# Minibinder variants against dual specificity protein phosphatase 18

The binder covers the phosphate-binding pocket of dual specificity protein phosphatase 18, the loops around it and a largely hydrophobic patch near the target's C-terminus. It has 68 residues and three helices. All structures and binding effects described here are predicted by computation, and none has been measured.

Target sequence: MTSLTRAFPTQFRQPSVSGLSQVTRSLYISSGAAANNKLLLSSNQITTVINVSVEVVNTFYENIQYMQVPVADAPISCLYDFFDPIADHIHSVEMKEGRTLLHCAAGVSRSAALCLAYLMKYHAMSLLDAHTWTKSCRPIIRPNNGFWEQLIHYEFQLFGKNTVHMVPSSMGVIPDIYEKEVHSMIPL

Starting binder sequence: GKSLSERLIEKIVDIIFLVYELNPESGGGAYLTDSEVYELIEKLEKMSDEEKIKELKKLKKELKKLIQ

A model of the two together, with the target as the first chain:
């Protein structure tokens, strides 16, 4: 039944890049603009909003808990220290039958990275599987390479092994999952 | 399913990441920040589908030059 729920467009449907992307039953990713859209929040029954940015200002709505993770989208930003406490908080919201929205500015890097950490910790997904799943839900995600390094360390902390590695390429040092991406994009 | 406008925006965003990362003037370490992607998406949402198609064609040509 869960795949049927995900296959059905809701009566209130938004474009995927400007709407909320559902990753699990209780977890969504979006842009800051979508996070400030009251109708999107209420129609998806969001009870917690986690703002993973320094620059996006939330409009605070009633009956929603707001948190901020004030980090810039830069490879030198330490997001790693937030992986455990944010993943734990997302899980605690789910256990209270609530729904969490993770957002940053466009929902491509900072919020995506925290989503991957949560999926690894609470859904026992490898980093590769977490990324593949999340990308299928929100195709524009692309954590910066510093966040990839931090996620790779986190995967090893959790599981003692890695499924994604940083490799040299014509695009610099990148996660190996992106190594062939340029050739797959052109025929599309 | 997804509208043509949504599919065009997703493709443009994906290609722009590659064009930025492959640009030799950037030294190979450039990337779009999340805030820059947000601004791009706002601009794209105000464009017609025809304008998006023109932009996508331009970006595909630029990408082909970069990977030769």
């Amino acid at each position: 039944m869960t795949s049927l729920t995900r296959a059905f467009p809701t009566q209130f449907r938004q474009p995927s890049v400007s709407g909320l992307s559902q990753v699990t039953r209780s977890l969504y990713i979006s842009s800051g603009a979508a996070a400030n859209n009251k109708l999107l929040l209420s129609s998806n029954q969001i009870t917690t909003v986690i703002n993973v940015s320094v620059e996006v200002v939330n409009t605070f709505y009633e009956n929603i808990q707001y948190m901020q993770v004030p980090v810039a989208d830069a490879p030198i930003s330490c997001l790693y220290d937030f992986f455990d406490p944010i993943a734990d908080h997302i899980h605690s919201v789910e256990m209270k039958e609530g729904r969490t929205l993770l957002h940053c500015a466009a929902g491509v890097s900072r919020s995506a990275a925290l989503c991957l950490a949560y999926l690894m910790k609470y859904h026992a997904m490898s980093l590769l599987d977490a990324h593949t799943w999340t990308k299928s839900c929100r195709p524009i995600i692309r954590p910066n390479n510093g966040f990839w390094e931090q996620l790779i360390h986190y995967e090893f902390q959790l599981f003692g092994k890695n499924t994604v590695h940083m490799v040299p390429s014509s695009m610099g040092v990148i996660p190996d999952i992106y190594e062939k991406e340029v050739h797959s994009m052109i025929p599309l | 399913g997804k509208s043509l406008s949504e599919r065009l925006i997703e493709k443009i965003v994906d290609i722009i990441f590659l064009v930025y990362e492959l640009n030799p003037e950037s030294g190979g370490g450039a990337y779009l920040t999340d805030s820059e992607v947000y601004e791009l998406i706002e601009k794209l949402e105000k464009m017609s589908d025809e304008e998006k198609i023109k932009e996508l064609k331009k970006l595909k040509k630029e990408l082909k030059k970069l990977i030769q």

Each design is made from, and compared with, the best one so far, called the incumbent. Replacements are always in the binder.

1. Valine 37 to leucine alters a helix 2 residue that rests against the target's Ala106 and Val108. The predicted loss is large, and the starting design remains the incumbent. Leu37 keeps both neighbours, but the binder's Asp34 loses its contact with target Val108 and its hydrogen bond to the backbone of target Gly107. The longer side chain probably disturbs the seating of that aspartate.

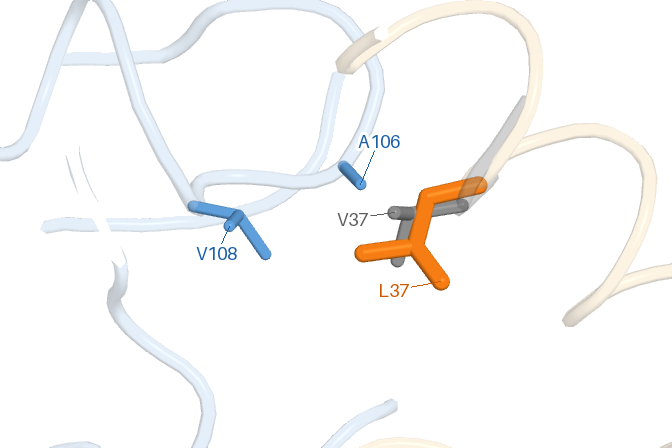
Valine 37 to leucine beside target Ala106 and Val108, with the old side chain gray, the new one orange and target residues blue. Only one of the repeated predictions is pictured each time, with dashes for its possible hydrogen bonds; the text counts only contacts that most of the models share.

2. Leucine 22 to glutamate is paired with glutamate 45 to aspartate. Leu22, in helix 1, lies against target Ser170 and Met171, while Glu45, in helix 2, grazes target Val17 and Ser18. Predicted binding is essentially unchanged, so the incumbent stays. Glu22 retains Met171, and Asp45 has no lasting contact. Position 22 may be exposed enough to accept a charge.

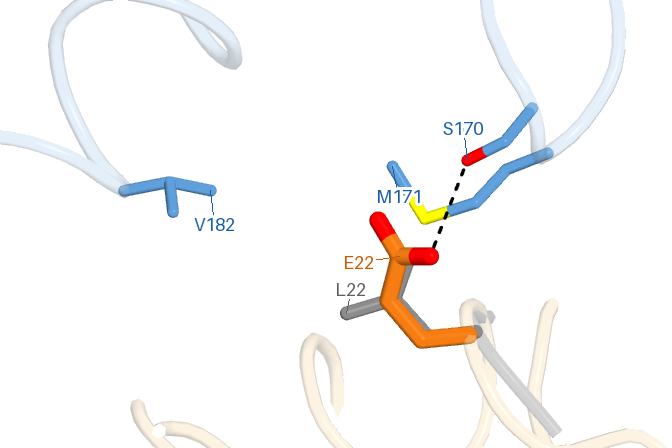
Leucine 22 to glutamate, with target Ser170, Met171 and Val182.

3. This design combines serine 26 to asparagine and glutamate 45 to asparagine. Ser26 sits in a loop without a regular target partner, and Glu45 brushes target Val17 and Ser18. The modelled interface improves, making this the incumbent. Neither asparagine holds a target contact, so the contacts do not explain the gain or show which replacement supplies it.

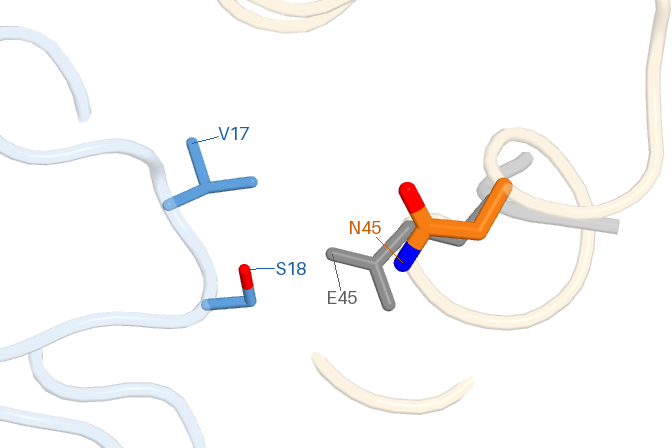
Glutamate 45 to asparagine, with target Val17 and Ser18.

4. Isoleucine 9 to leucine and phenylalanine 17 to valine both fall in helix 1, where Ile9 touches target Val17 and Phe17 lies against target Arg142. Together they are predicted to weaken binding and are dropped. Each new residue keeps its predecessor's partner. A small valine may cover the arginine less well than an aromatic ring does, though Leu9 could also contribute.

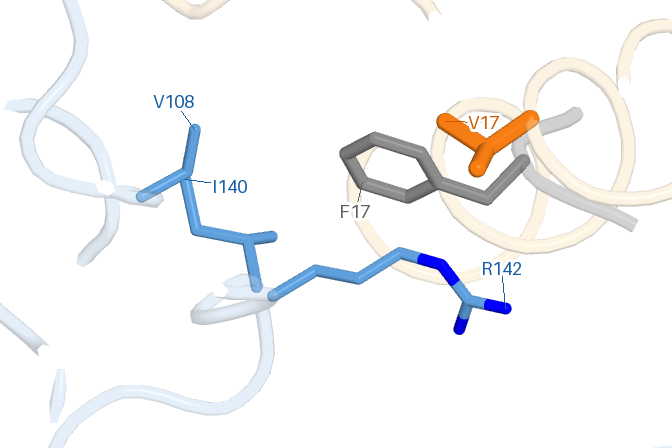
Phenylalanine 17 to valine, with target Val108, Ile140 and Arg142.

5. Glutamate 21 to methionine comes with lysine 60 to glutamine. Glu21, in helix 1, forms a salt bridge with target Arg142 and touches target Met171; Lys60, in helix 3, has no consistent partner. Predicted binding stays about level, and neither replacement is kept. Met21 retains only Met171, while Gln60 skims target Met185 and Pro187. The salt bridge appears dispensable.

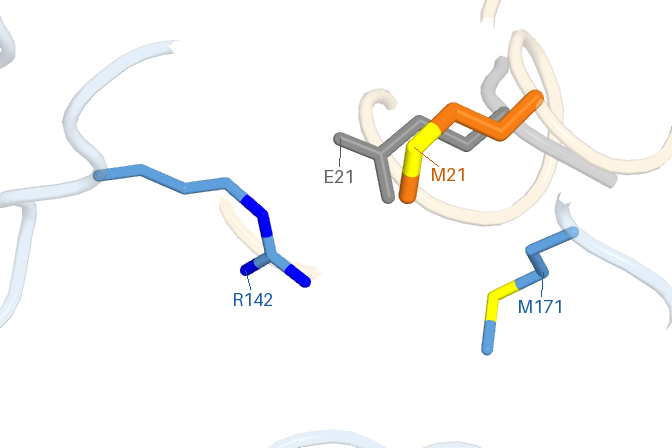
Glutamate 21 to methionine, with target Arg142 and Met171.

6. Helix 1 receives glutamate 10 to arginine and leucine 18 to tyrosine. On the target, Glu10 touches Val17, Pro139 and Ile140, and Leu18 meets Glu181 and Met185. The modelled interface deteriorates, and the incumbent stands. Arg10 keeps only Pro139, whereas Tyr18 adds target Met171 and Val182 and a hydrogen bond to Glu181. Lost packing at position 10 or crowding at 18 may outweigh these additions.

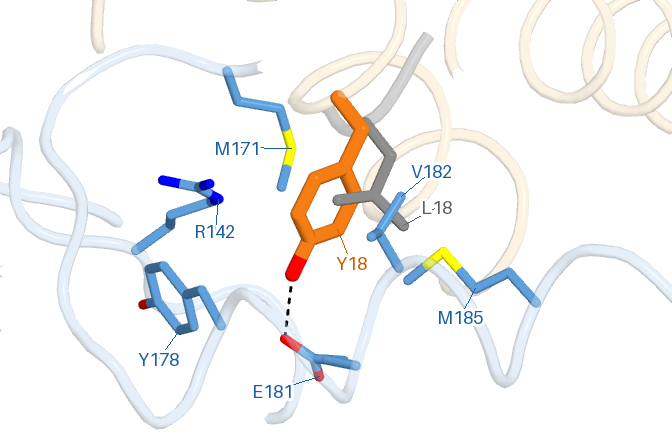
Leucine 18 to tyrosine, with target residues including Met171, Glu181, Val182 and Met185.

7. Glycine 28 to proline changes a loop residue that makes no sustained target contact. The replacement is predicted to strengthen binding and is carried forward. Pro28 only lightly touches target Met171 and Gly172. Proline restricts the backbone far more than glycine, so it may steady the loop in a suitable shape.

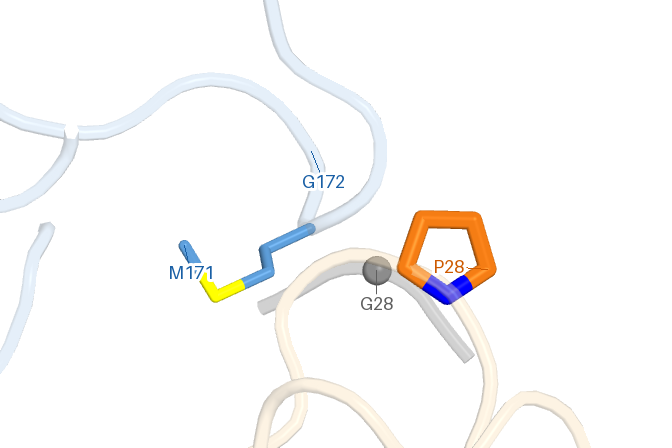
Glycine 28 to proline, with target Met171 and Gly172.

8. Phenylalanine 17 to arginine accompanies asparagine 26 to serine. Phe17 leans on target Arg142, and Asn26 has no regular partner. There is no clear predicted gain or loss, so the incumbent keeps Phe17 and Asn26. Arg17 hydrogen-bonds to the backbone of target Ile140 but sits near the target's positive Lys135 and Arg142, effects that may cancel. Ser26 stays unengaged, while binder Tyr31 gains target Asn144 and binder Val13 loses Ile140.

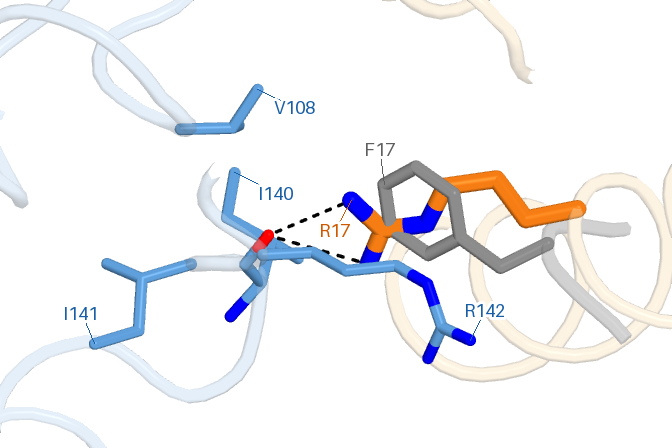
Phenylalanine 17 to arginine, with target Val108, Ile140, Ile141 and Arg142.

9. Aspartate 34 to lysine changes the helix 2 residue in the target's pocket. There Asp34 forms a salt bridge with Arg110, hydrogen-bonds to the backbone from Ala105 through Val108, touches Cys104 and bonds to Asp73 through its own backbone. Predicted binding is sharply reduced, and the design is set aside. The variant cannot be placed on the target with confidence. Aspartate probably mimics phosphate, in a site ill suited to a long, positive side chain.

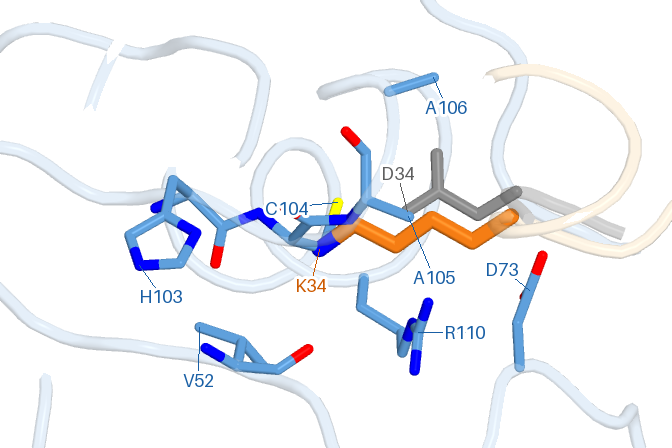
Aspartate 34 to lysine, laid onto the earlier design's pose, with target residues including Asp73, Cys104, Ala105 and Arg110.

10. Glutamate 21 to arginine reverses the charge of a residue that pairs with target Arg142 and touches target Met171. The modelled interface fares about the same, leaving the incumbent in place. Arg21 hydrogen-bonds to the Met171 backbone and lies against that residue and target Ile174, while the contacts of binder Leu18 and Leu63 shift. These interactions may offset whatever the salt bridge provides.

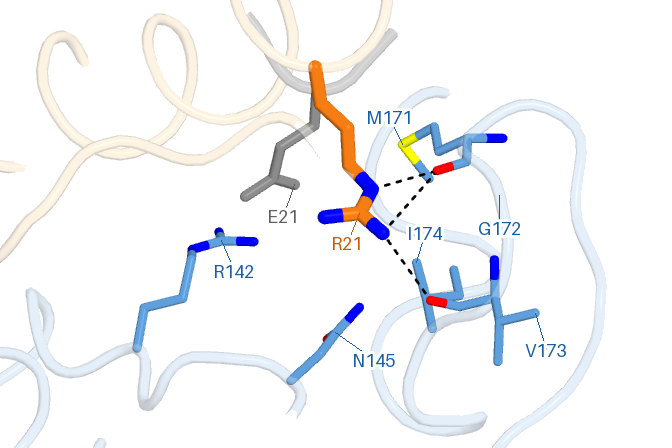
Glutamate 21 to arginine, with target residues including Arg142, Met171 and Ile174.

11. Aspartate 14 to methionine is joined by asparagine 45 to glutamate. Asp14, in helix 1, only grazes target Lys135, Pro139 and Met185, and Asn45 has no lasting contact. The pair is predicted to boost binding, and this design becomes the incumbent. Met14 settles against Pro139 and Met185, and the restored Glu45 brushes target Ser18. Binder Tyr31 gains target Asn144, while binder Leu63 loses Met185. Hydrophobic packing by methionine is a plausible reason, but neither replacement is tested alone.

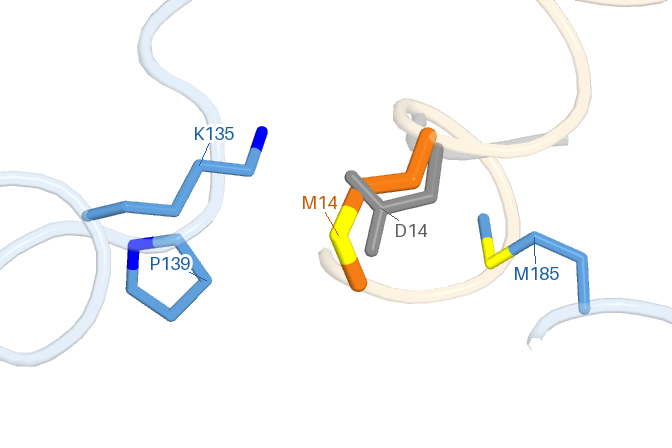
Aspartate 14 to methionine, with target Lys135, Pro139 and Met185.

12. Proline 28 to lysine is combined with isoleucine 67 to leucine. Pro28 skims target Met171 and Gly172, and Ile67, in helix 3, touches target Val182. Predicted binding is about the same, and the incumbent is retained. Lys28 lies more fully against Met171 and Gly172, while Leu67 meets target Ile186. Closer packing may compensate for giving up proline's stiffness.

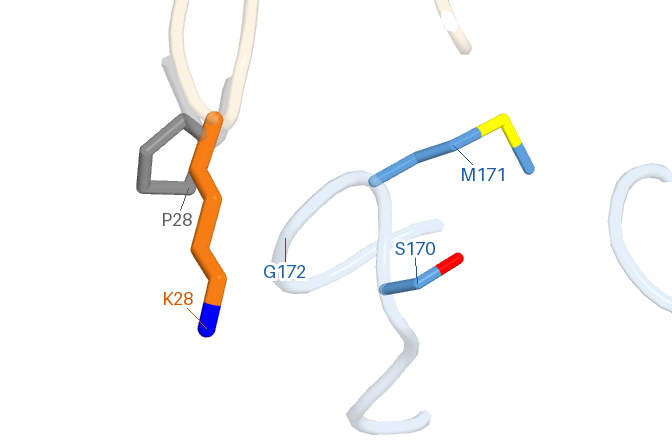
Proline 28 to lysine, with target Ser170, Met171 and Gly172.

13. This design carries leucine 22 to phenylalanine and leucine 63 to lysine. Leu22 contacts target Met171, and Leu63, in helix 3, just reaches target Met185. The combination is predicted to diminish binding greatly and is dropped. Phe22 adds target Val182 and Lys63 presses on Met185, but binder Met14 loses Met185, and binder Leu18 and Ile67 lose Val182. Either the bulky ring or the new charge could be unsettling this hydrophobic cluster.

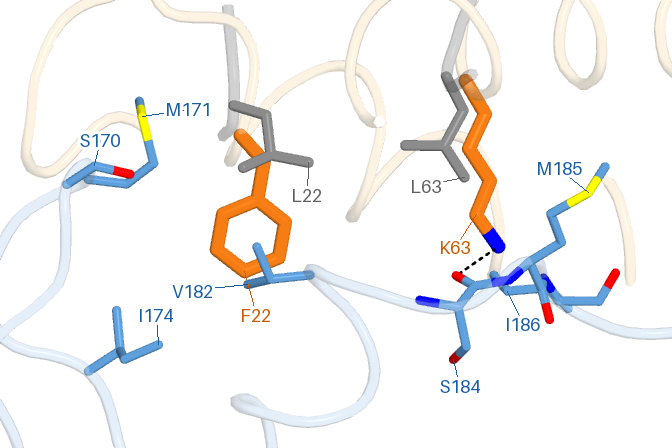
Leucine 22 to phenylalanine and leucine 63 to lysine, with target residues including Met171, Val182 and Met185.

14. Aspartate 34 to tryptophan and valine 37 to glutamate are made together. Asp34 engages the target's pocket backbone and Arg110, and Val37 rests on target Ala106 and Val108. A large predicted loss follows, so the incumbent stays. No reliable arrangement of the complex emerges. Tryptophan is probably too bulky for the pocket and lacks its preferred charge, while glutamate would face nonpolar side chains.

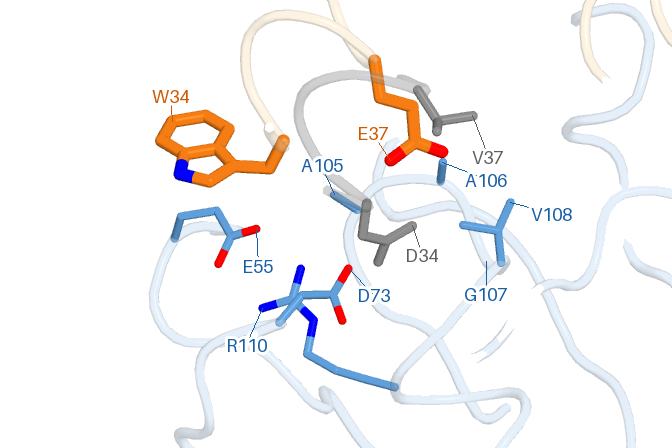
Aspartate 34 to tryptophan and valine 37 to glutamate, laid onto the earlier design's pose, with target residues including Ala106, Val108 and Arg110.

15. Serine 5 to threonine goes with valine 37 to tyrosine. Ser5, in helix 1, has no consistent partner, whereas Val37 touches target Ala106 and Val108. The modelled interface deteriorates severely, and neither replacement is kept. Thr5 remains unengaged and Tyr37 retains only Val108; binder Glu10 loses target Val17, and binder Tyr31 loses target Asn144. Excess bulk at 37 is the likelier cause, given the result with leucine alone.

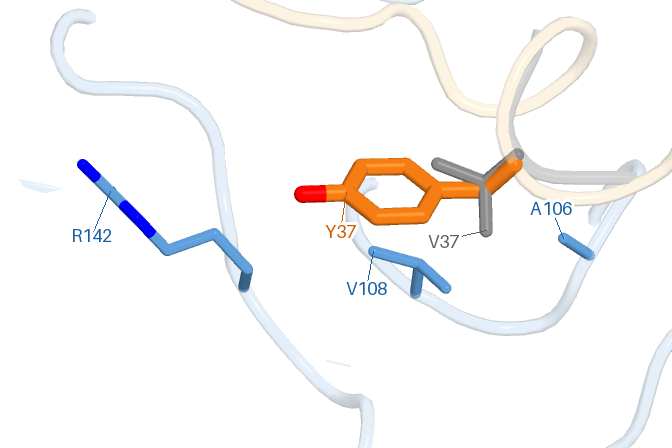
Valine 37 to tyrosine, with target Ala106, Val108 and Arg142.

The best overall is design 11, which differs from the start by aspartate 14 to methionine, serine 26 to asparagine and glycine 28 to proline. Its predicted binding is far stronger than the starting design's, and its interface is modelled with confidence.

Final binder sequence: GKSLSERLIEKIVMIIFLVYELNPENGPGAYLTDSEVYELIEKLEKMSDEEKIKELKKLKKELKKLIQ

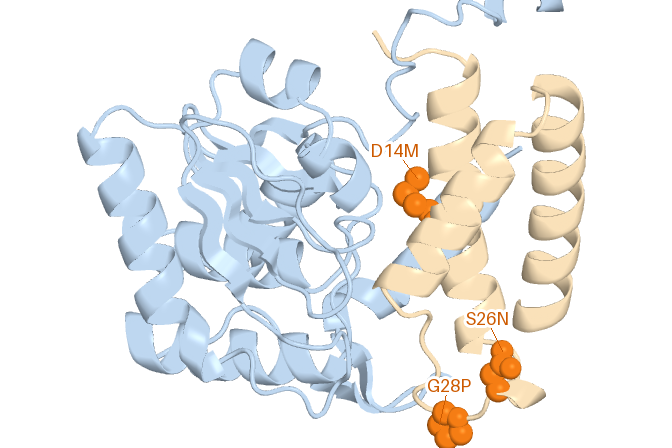
The whole final complex, with the target pale blue, the binder pale orange and side chains that differ from the start as orange spheres.

Against this target, the predictions favor a short acidic anchor at binder position 34, facing the target's pocket backbone and Arg110, with a compact valine at 37. They also favor a hydrophobic face against the target's Pro139, Val182 and Met185, supplied by binder Met14 and Leu18, and proline over glycine at 28, where lysine also appears acceptable. Position 17 seems to suit a large side chain, either phenylalanine or arginine. Position 21 accepts acidic, nonpolar or basic residues, and 45 shows no consistent preference.

The predictions argue against lysine or tryptophan at 34 and residues larger than valine at 37. They also disfavor the binder pairs Phe22 with Lys63, Arg10 with Tyr18, and Leu9 with Val17, although the responsible member of each pair remains uncertain.